# A nanobody against a NIPSNAP protein from Pseudomonadota

The nanobody covered a patch of this NIPSNAP protein where a helix, a loop and neighbouring strands brought charged and hydrophobic side chains together. Every structure and binding outcome described here was computed by a model, and none was measured.

Target sequence: MYVERCTYHCLPDRLPALLDRFRNDTLRLFEKHDFRPLGFFVTEFGQNRPELVYLLAWDSLDQRMAAWQAFRADPEWTVARKKSEEDGFLVDAMSNDILIPTDFSPIR

Starting nanobody: QVQLQESGGGLVQAGGSLRLSCAASGRTDGILVTGWFRQAPGKEREFVAAINSDGSKTKYVDSVKGRFTISRDNSKNTVYLEMNSLKPEDTAVYYCGASRLGIFALVRGIGIAYWGQGTQVTVSS

Residues are numbered sequentially along each chain, without an antibody numbering scheme. Swaps always refer to the binder.

At the start, binder Leu32 in CDR1 lay against Leu27, Arg28 and Glu31 of the target helix. In CDR2, Asn52 hydrogen-bonded to target Glu31, while Lys57 bonded to that residue's backbone and formed salt bridges with target Glu31 and Asp34. In CDR3, Leu101 rested on target Leu27 and Phe40, and Phe104 on target Arg36, Leu38 and Ala57. Each step was built on the best design so far and compared with it.

## 1. Leu32Asp and Phe104Trp

The Leu32Asp and Phe104Trp variant's predicted affinity sank below that of the starting design. No reliable pose emerged. Aspartate put a negative charge where leucine had touched target Leu27 and Glu31, a plausible mismatch, while tryptophan enlarged the ring facing target Arg36, Leu38 and Ala57. Their effects could not be separated.

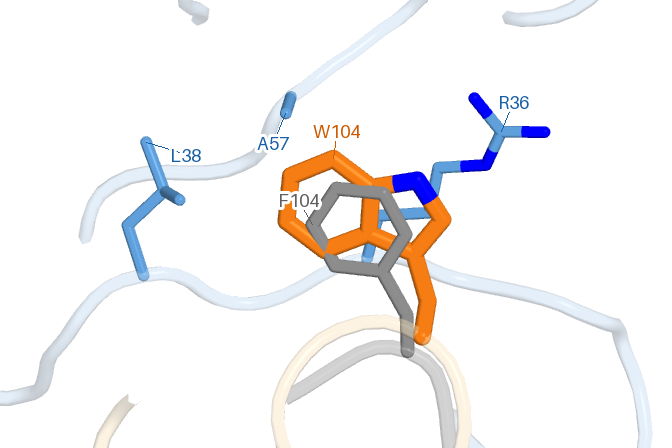
Phe104Trp beside target Arg36, Leu38 and Ala57, with the old side chain gray, the new one orange and target residues blue. In every panel, a dashed line is a polar contact in that particular model; the text goes by what most predictions agree on, which may be fewer bonds.

## 2. Ile103Tyr

Ile103Tyr left the binder about equally potent in the prediction. This CDR3 isoleucine had made no lasting contact, and tyrosine only grazed target Glu31, so the ring seemed to add little. Isoleucine stayed.

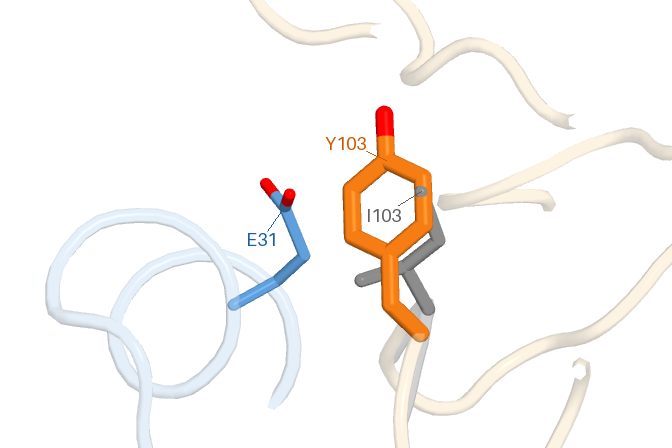
Ile103Tyr near target Glu31.

## 3. Ile103His

For this binder, Ile103His was predicted to be roughly binding-neutral. Unlike isoleucine, histidine lay against target Glu31 and hydrogen-bonded to it through both side chain and backbone. New polar bonds may only repay the cost of displacing water, and the swap was not kept.

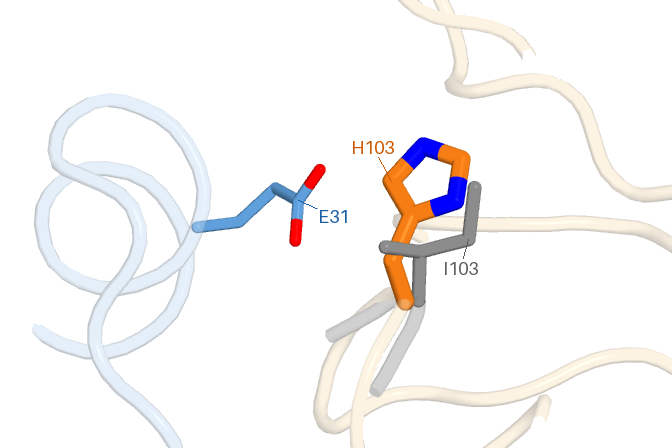
Ile103His near target Glu31.

## 4. Leu32Lys

The Leu32Lys variant's computed affinity fell far below that of the best design so far. The model could no longer place the binder with confidence. Leucine had covered target Leu27, Arg28 and Glu31, and a flexible, charged lysine was probably a poor substitute for that compact hydrophobic contact, even with a glutamate nearby.

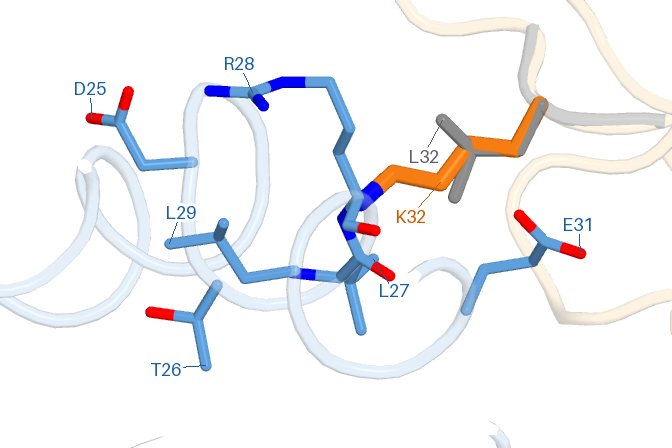
Leu32Lys laid onto the earlier design's pose, near target Leu27, Arg28 and Glu31.

## 5. Asn52Ile and Ile103Leu

Together, Asn52Ile and Ile103Leu left predicted potency about the same. Position 52 traded its hydrogen bond to target Glu31 for packing, and Leu103 gained packing and a backbone hydrogen bond with that glutamate. Binder Leu101 lost touch with target Leu27. Gains and losses may have cancelled, and neither swap was retained.

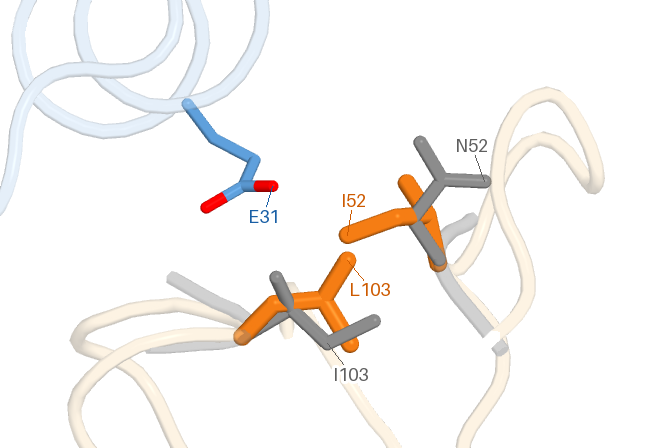
Asn52Ile and Ile103Leu around target Glu31.

## 6. Ile103Val

Ile103Val helped predicted binding and was carried forward. Neither side chain held a steady contact with the target. Elsewhere, binder Lys57 gained a hydrogen bond to the backbone of target Lys32, and binder Leu101 exchanged target Leu27 for Pro37. Any benefit therefore seemed indirect, perhaps a small resettling of the loops.

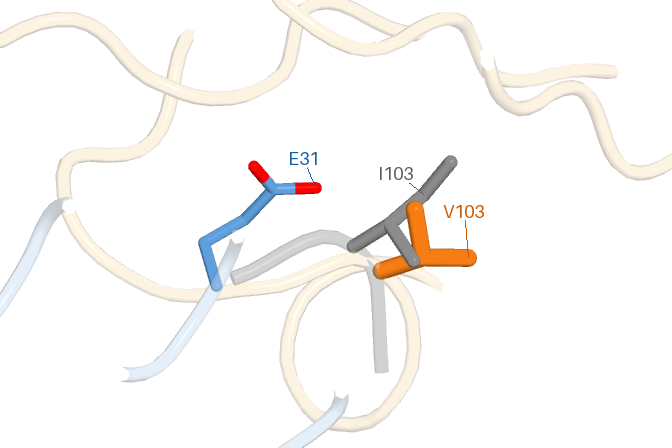
Ile103Val near target Glu31.

## 7. Arg100Asn and Gly102Arg

With Arg100Asn and Gly102Arg, modelled affinity dropped far below that of the Val103 design. No dependable pose remained. In CDR3, Arg100 had only brushed target Leu27, and Gly102 target Glu31. Glycine allows tight turns and close approach, so arginine may have crowded the loop, though neither swap was isolated.

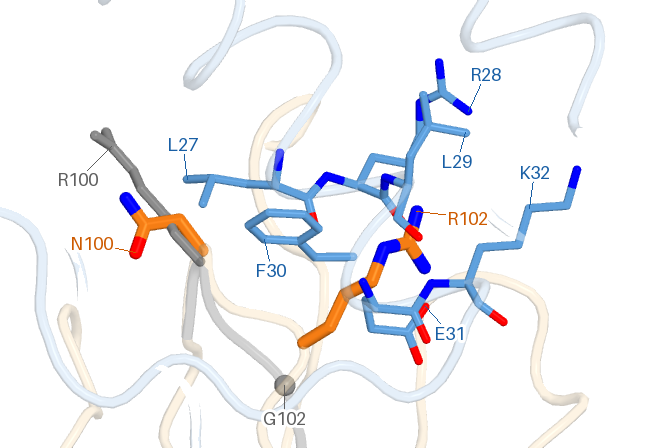
Arg100Asn and Gly102Arg laid onto the earlier design's pose, beside the target stretch from Leu27 to Lys32.

## 8. Arg100Phe

Arg100Phe rendered the binder less potent in the model. Like arginine, phenylalanine made only glancing contact with target Leu27, so the ring apparently found little to cover. Binder Lys57 also lost its bond to the backbone of target Lys32, but the local contacts did not explain the decline.

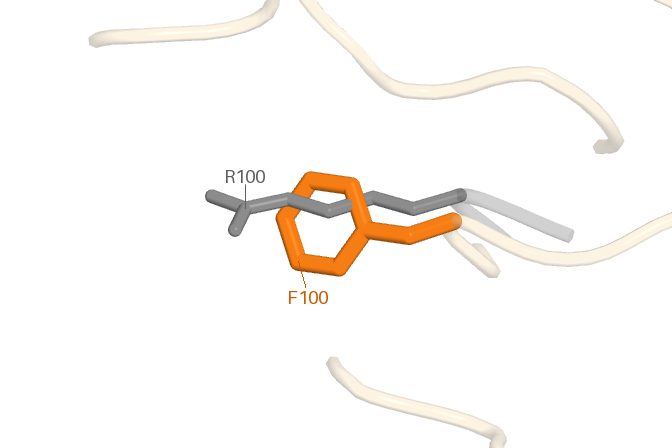
Arg100Phe, with no target residue close enough to be drawn.

## 9. Leu101Phe

Leu101Phe severely hindered predicted binding. Leucine had sat against target Pro37 and Phe40, whereas phenylalanine sat against Leu27 and Phe40. Both side chains were hydrophobic, which suggested that this spot was sensitive to shape and suited a branched chain better than a broad, flat ring.

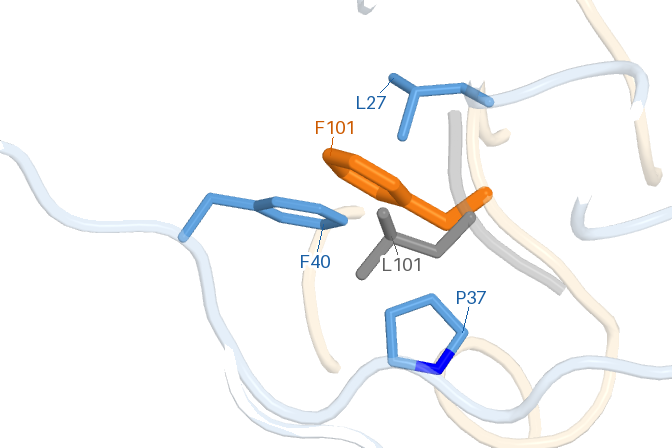
Leu101Phe among target Leu27, Pro37 and Phe40.

## 10. Phe104Glu

The Phe104Glu variant's expected affinity sank far below that of the best design so far. Its pose became uncertain. The ring had covered target Arg36, Leu38 and Ala57. Glutamate could in principle pair with the arginine, but it probably lost the nonpolar packing and brought a charge against the other two.

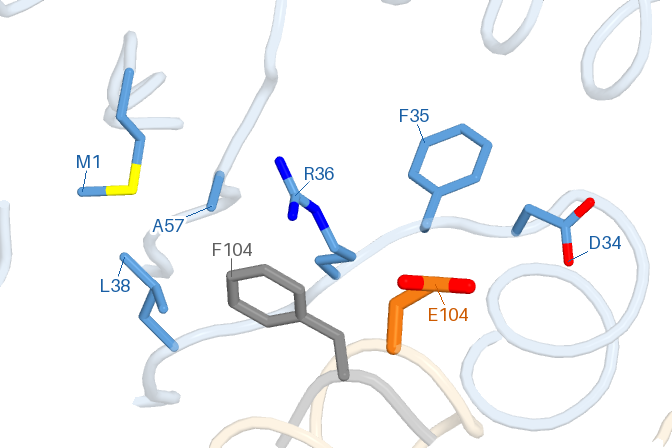
Phe104Glu near target Arg36, Leu38 and Ala57.

## 11. Ile110Val

Ile110Val made the binder less potent by prediction. This CDR3 isoleucine had just reached target Leu38, and the shorter valine made no steady contact. Binder Val33 gained packing against target Glu31, while binder Leu101 lost target Pro37. The missing methyl group may have helped support the loop.

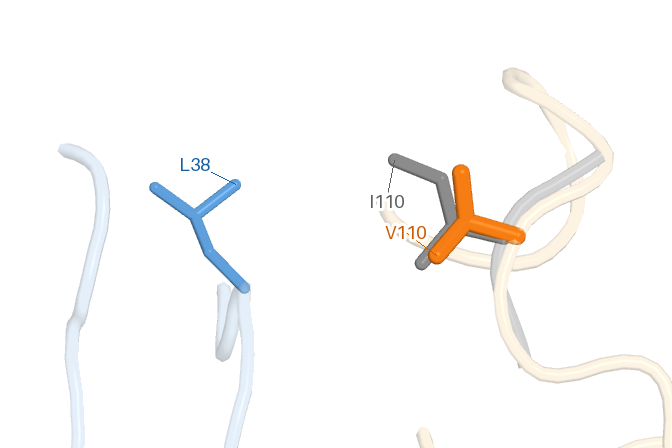
Ile110Val near target Leu38.

## 12. Lys57Arg and Arg100Tyr

Lys57Arg with Arg100Tyr greatly hindered computed binding. The complex had no convincing pose. Lysine had bonded to the backbone of target Glu31 and Lys32 and paired with the charges of Glu31 and Asp34. Arginine kept the charge, but its wider tip may not have fitted. Tyrosine, replacing a light contact with target Leu27, could also have contributed.

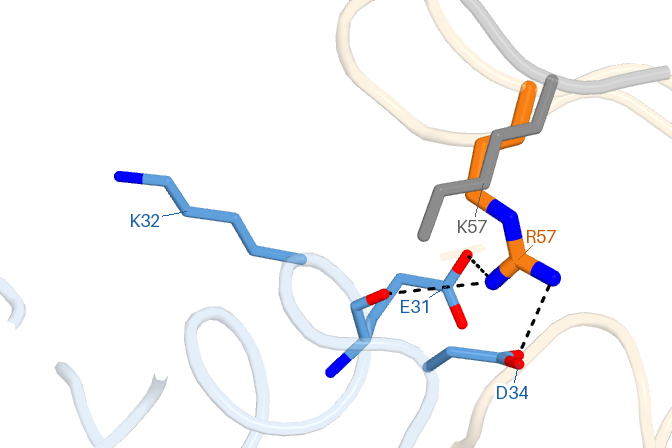
Lys57Arg beside target Glu31, Lys32 and Asp34.

## 13. Lys57His

The Lys57His variant's predicted affinity lay far below that of the best design so far. Again the binder could not be placed reliably. Histidine is shorter than lysine and mostly uncharged at neutral pH, so it probably could not sustain the salt bridges to target Glu31 and Asp34 or the nearby backbone bonds.

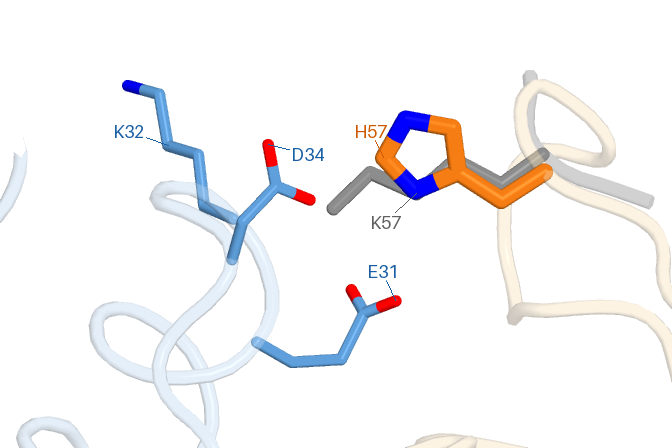
Lys57His beside target Glu31, Lys32 and Asp34.

## 14. Leu32Phe and Asn52Ser

Leu32Phe and Asn52Ser rendered the binder far less potent in the model. Phenylalanine still covered target Leu27, Arg28 and Glu31, but the shorter serine lost asparagine's hydrogen bond and packing, and scarcely reached Glu31. Binder Lys57 also released the backbone of target Lys32. Either the extra bulk or the thinner polar network could have been responsible.

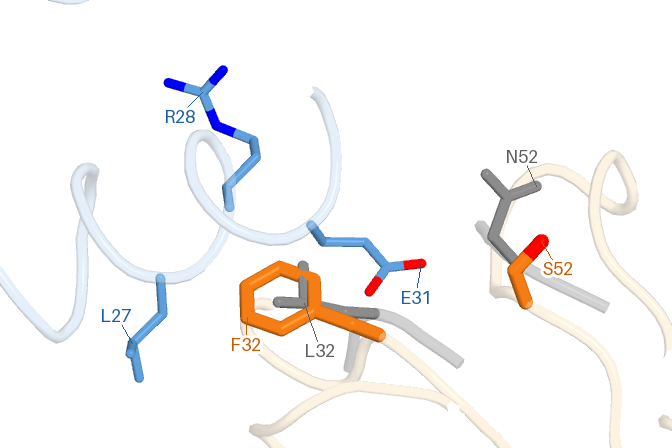
Leu32Phe and Asn52Ser near target Leu27, Arg28 and Glu31.

## 15. Leu32Gly and Phe104Leu

Leu32Gly with Phe104Leu strongly hindered predicted binding. No trustworthy pose was found. Glycine removed the side chain covering the target helix, and leucine offered less surface to target Arg36, Leu38 and Ala57. Shrinking both hydrophobic contacts probably cost too much, though the share of each was unknown.

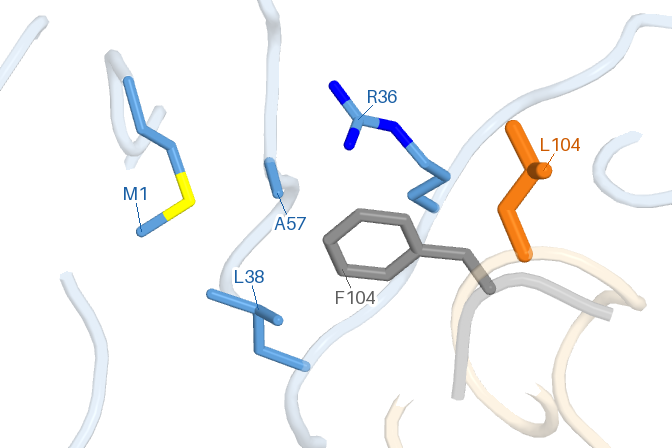
Phe104Leu near target Met1, Arg36, Leu38 and Ala57.

## 16. Val33Ala and Phe104Trp

The Val33Ala and Phe104Trp variant's modelled affinity rose above that of the best design so far, and both swaps were kept. In CDR1, alanine gave up valine's faint contact with target Glu31. Tryptophan covered target Arg36, Leu38 and Ala57 as phenylalanine had, possibly more fully. Binder Lys57 gained packing against target Glu31 but lost its bond to target Lys32.

Neither swap could be credited alone. Still, tryptophan was tolerated here, which pointed to Leu32Asp as the likelier liability in step 1.

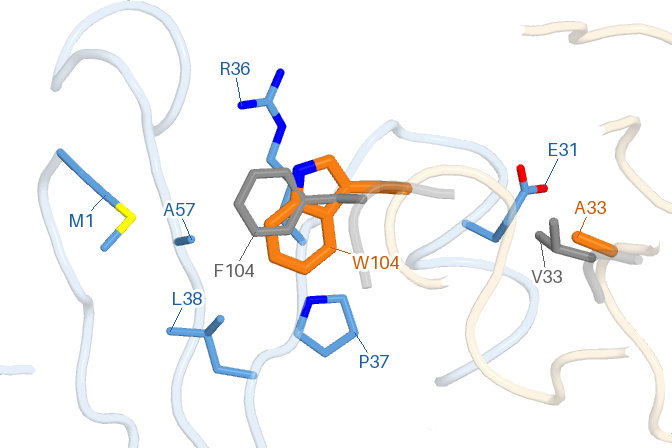
Val33Ala and Phe104Trp with target Glu31, Arg36, Leu38 and Ala57.

## 17. Asn52Tyr

Asn52Tyr left the binder much less potent in the prediction. Tyrosine still pressed against target Glu31 but lacked asparagine's hydrogen bond, and binder Lys57 lost its salt bridge, backbone bond and packing with that glutamate. Since isoleucine had been tolerated here in step 5, albeit with another swap, the likelier problem was the large ring displacing the lysine.

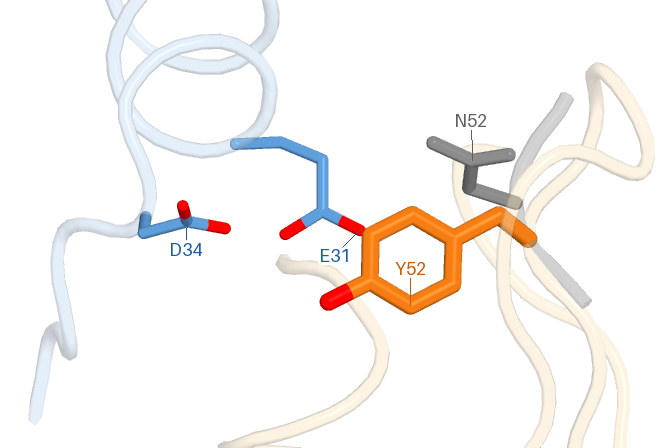
Asn52Tyr near target Glu31 and Asp34.

## 18. Leu32Ile and Gly102Arg

Leu32Ile with Gly102Arg sharply hindered computed binding. The model settled on no clear pose. Isoleucine moved the branch point of the side chain lying on the target helix, and arginine added bulk where glycine had skimmed target Glu31. The resemblance to step 7 cast suspicion on Gly102Arg, but it was never tried alone.

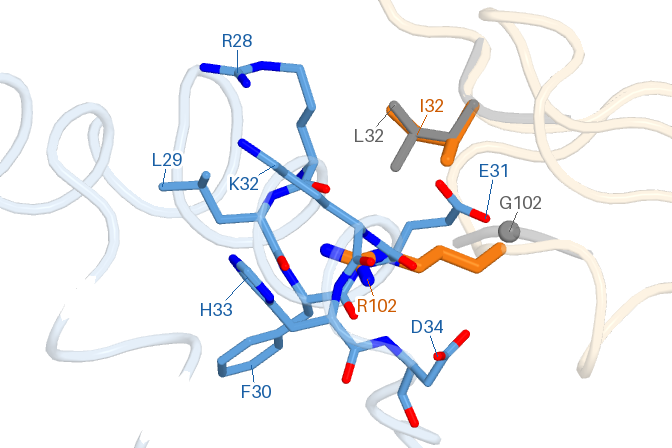
Leu32Ile and Gly102Arg laid onto the earlier design's pose, beside the target stretch from Arg28 to Asp34.

## 19. Val103Ile and Ala105Thr

The Val103Ile and Ala105Thr variant's predicted affinity rose above that of the best design so far, and both swaps were kept. Position 103, back to its original isoleucine, still only grazed target Glu31. Next along CDR3 from the tryptophan, Thr105 lightly touched target Pro37, where alanine had made no steady contact. Binder Lys57 regained its bond to the backbone of target Lys32 and lost its packing against Glu31. These small shifts did not clearly explain the gain.

## The resulting design

The best design overall came from step 19 and differed from the start by Val33Ala, Phe104Trp and Ala105Thr.

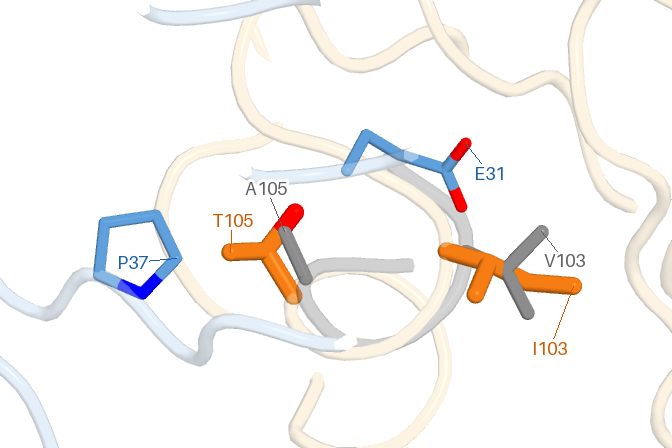
Val103Ile and Ala105Thr near target Glu31 and Pro37.

Final nanobody: QVQLQESGGGLVQAGGSLRLSCAASGRTDGILATGWFRQAPGKEREFVAAINSDGSKTKYVDSVKGRFTISRDNSKNTVYLEMNSLKPEDTAVYYCGASRLGIWTLVRGIGIAYWGQGTQVTVSS

It was predicted to bind far better than the starting nanobody, with moderate confidence in the modelled interface.

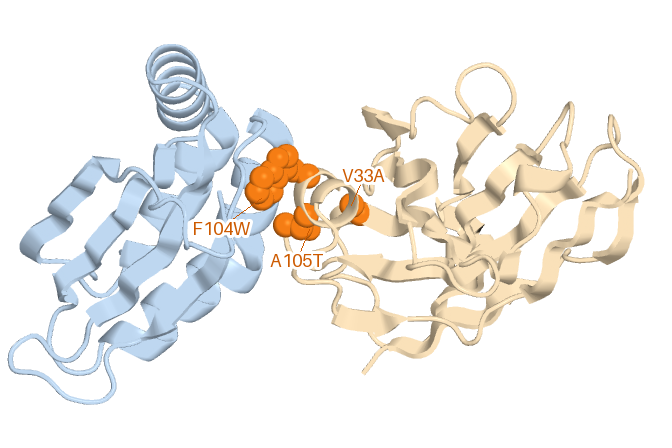
The final complex, with the target pale blue, the binder pale orange and side chains that differ from the start as orange spheres.

## What this target wants from a binder

The predictions favored three hydrophobic contacts: leucine at binder position 32 against target Leu27, Arg28 and Glu31; leucine at 101 against target Leu27 and Phe40; and a large aromatic at 104 against target Arg36, Leu38 and Ala57. Beside these, they favored lysine at 57, reaching target Glu31, Asp34 and the nearby backbone, with a modestly sized neighbour such as asparagine at 52.

Binder position 103 accepted varied side chains, and extra contacts there brought no predicted gain. Gly102 and Ile110 appeared worth keeping, as did Arg100, despite its like charge near target Arg23 in the final model. Ala33 and Thr105 were supported only as parts of paired swaps.

The predictions argued against charged side chains at binder positions 32 and 104, aromatic rings at 52, 100 and 101, and replacing the lysine at 57.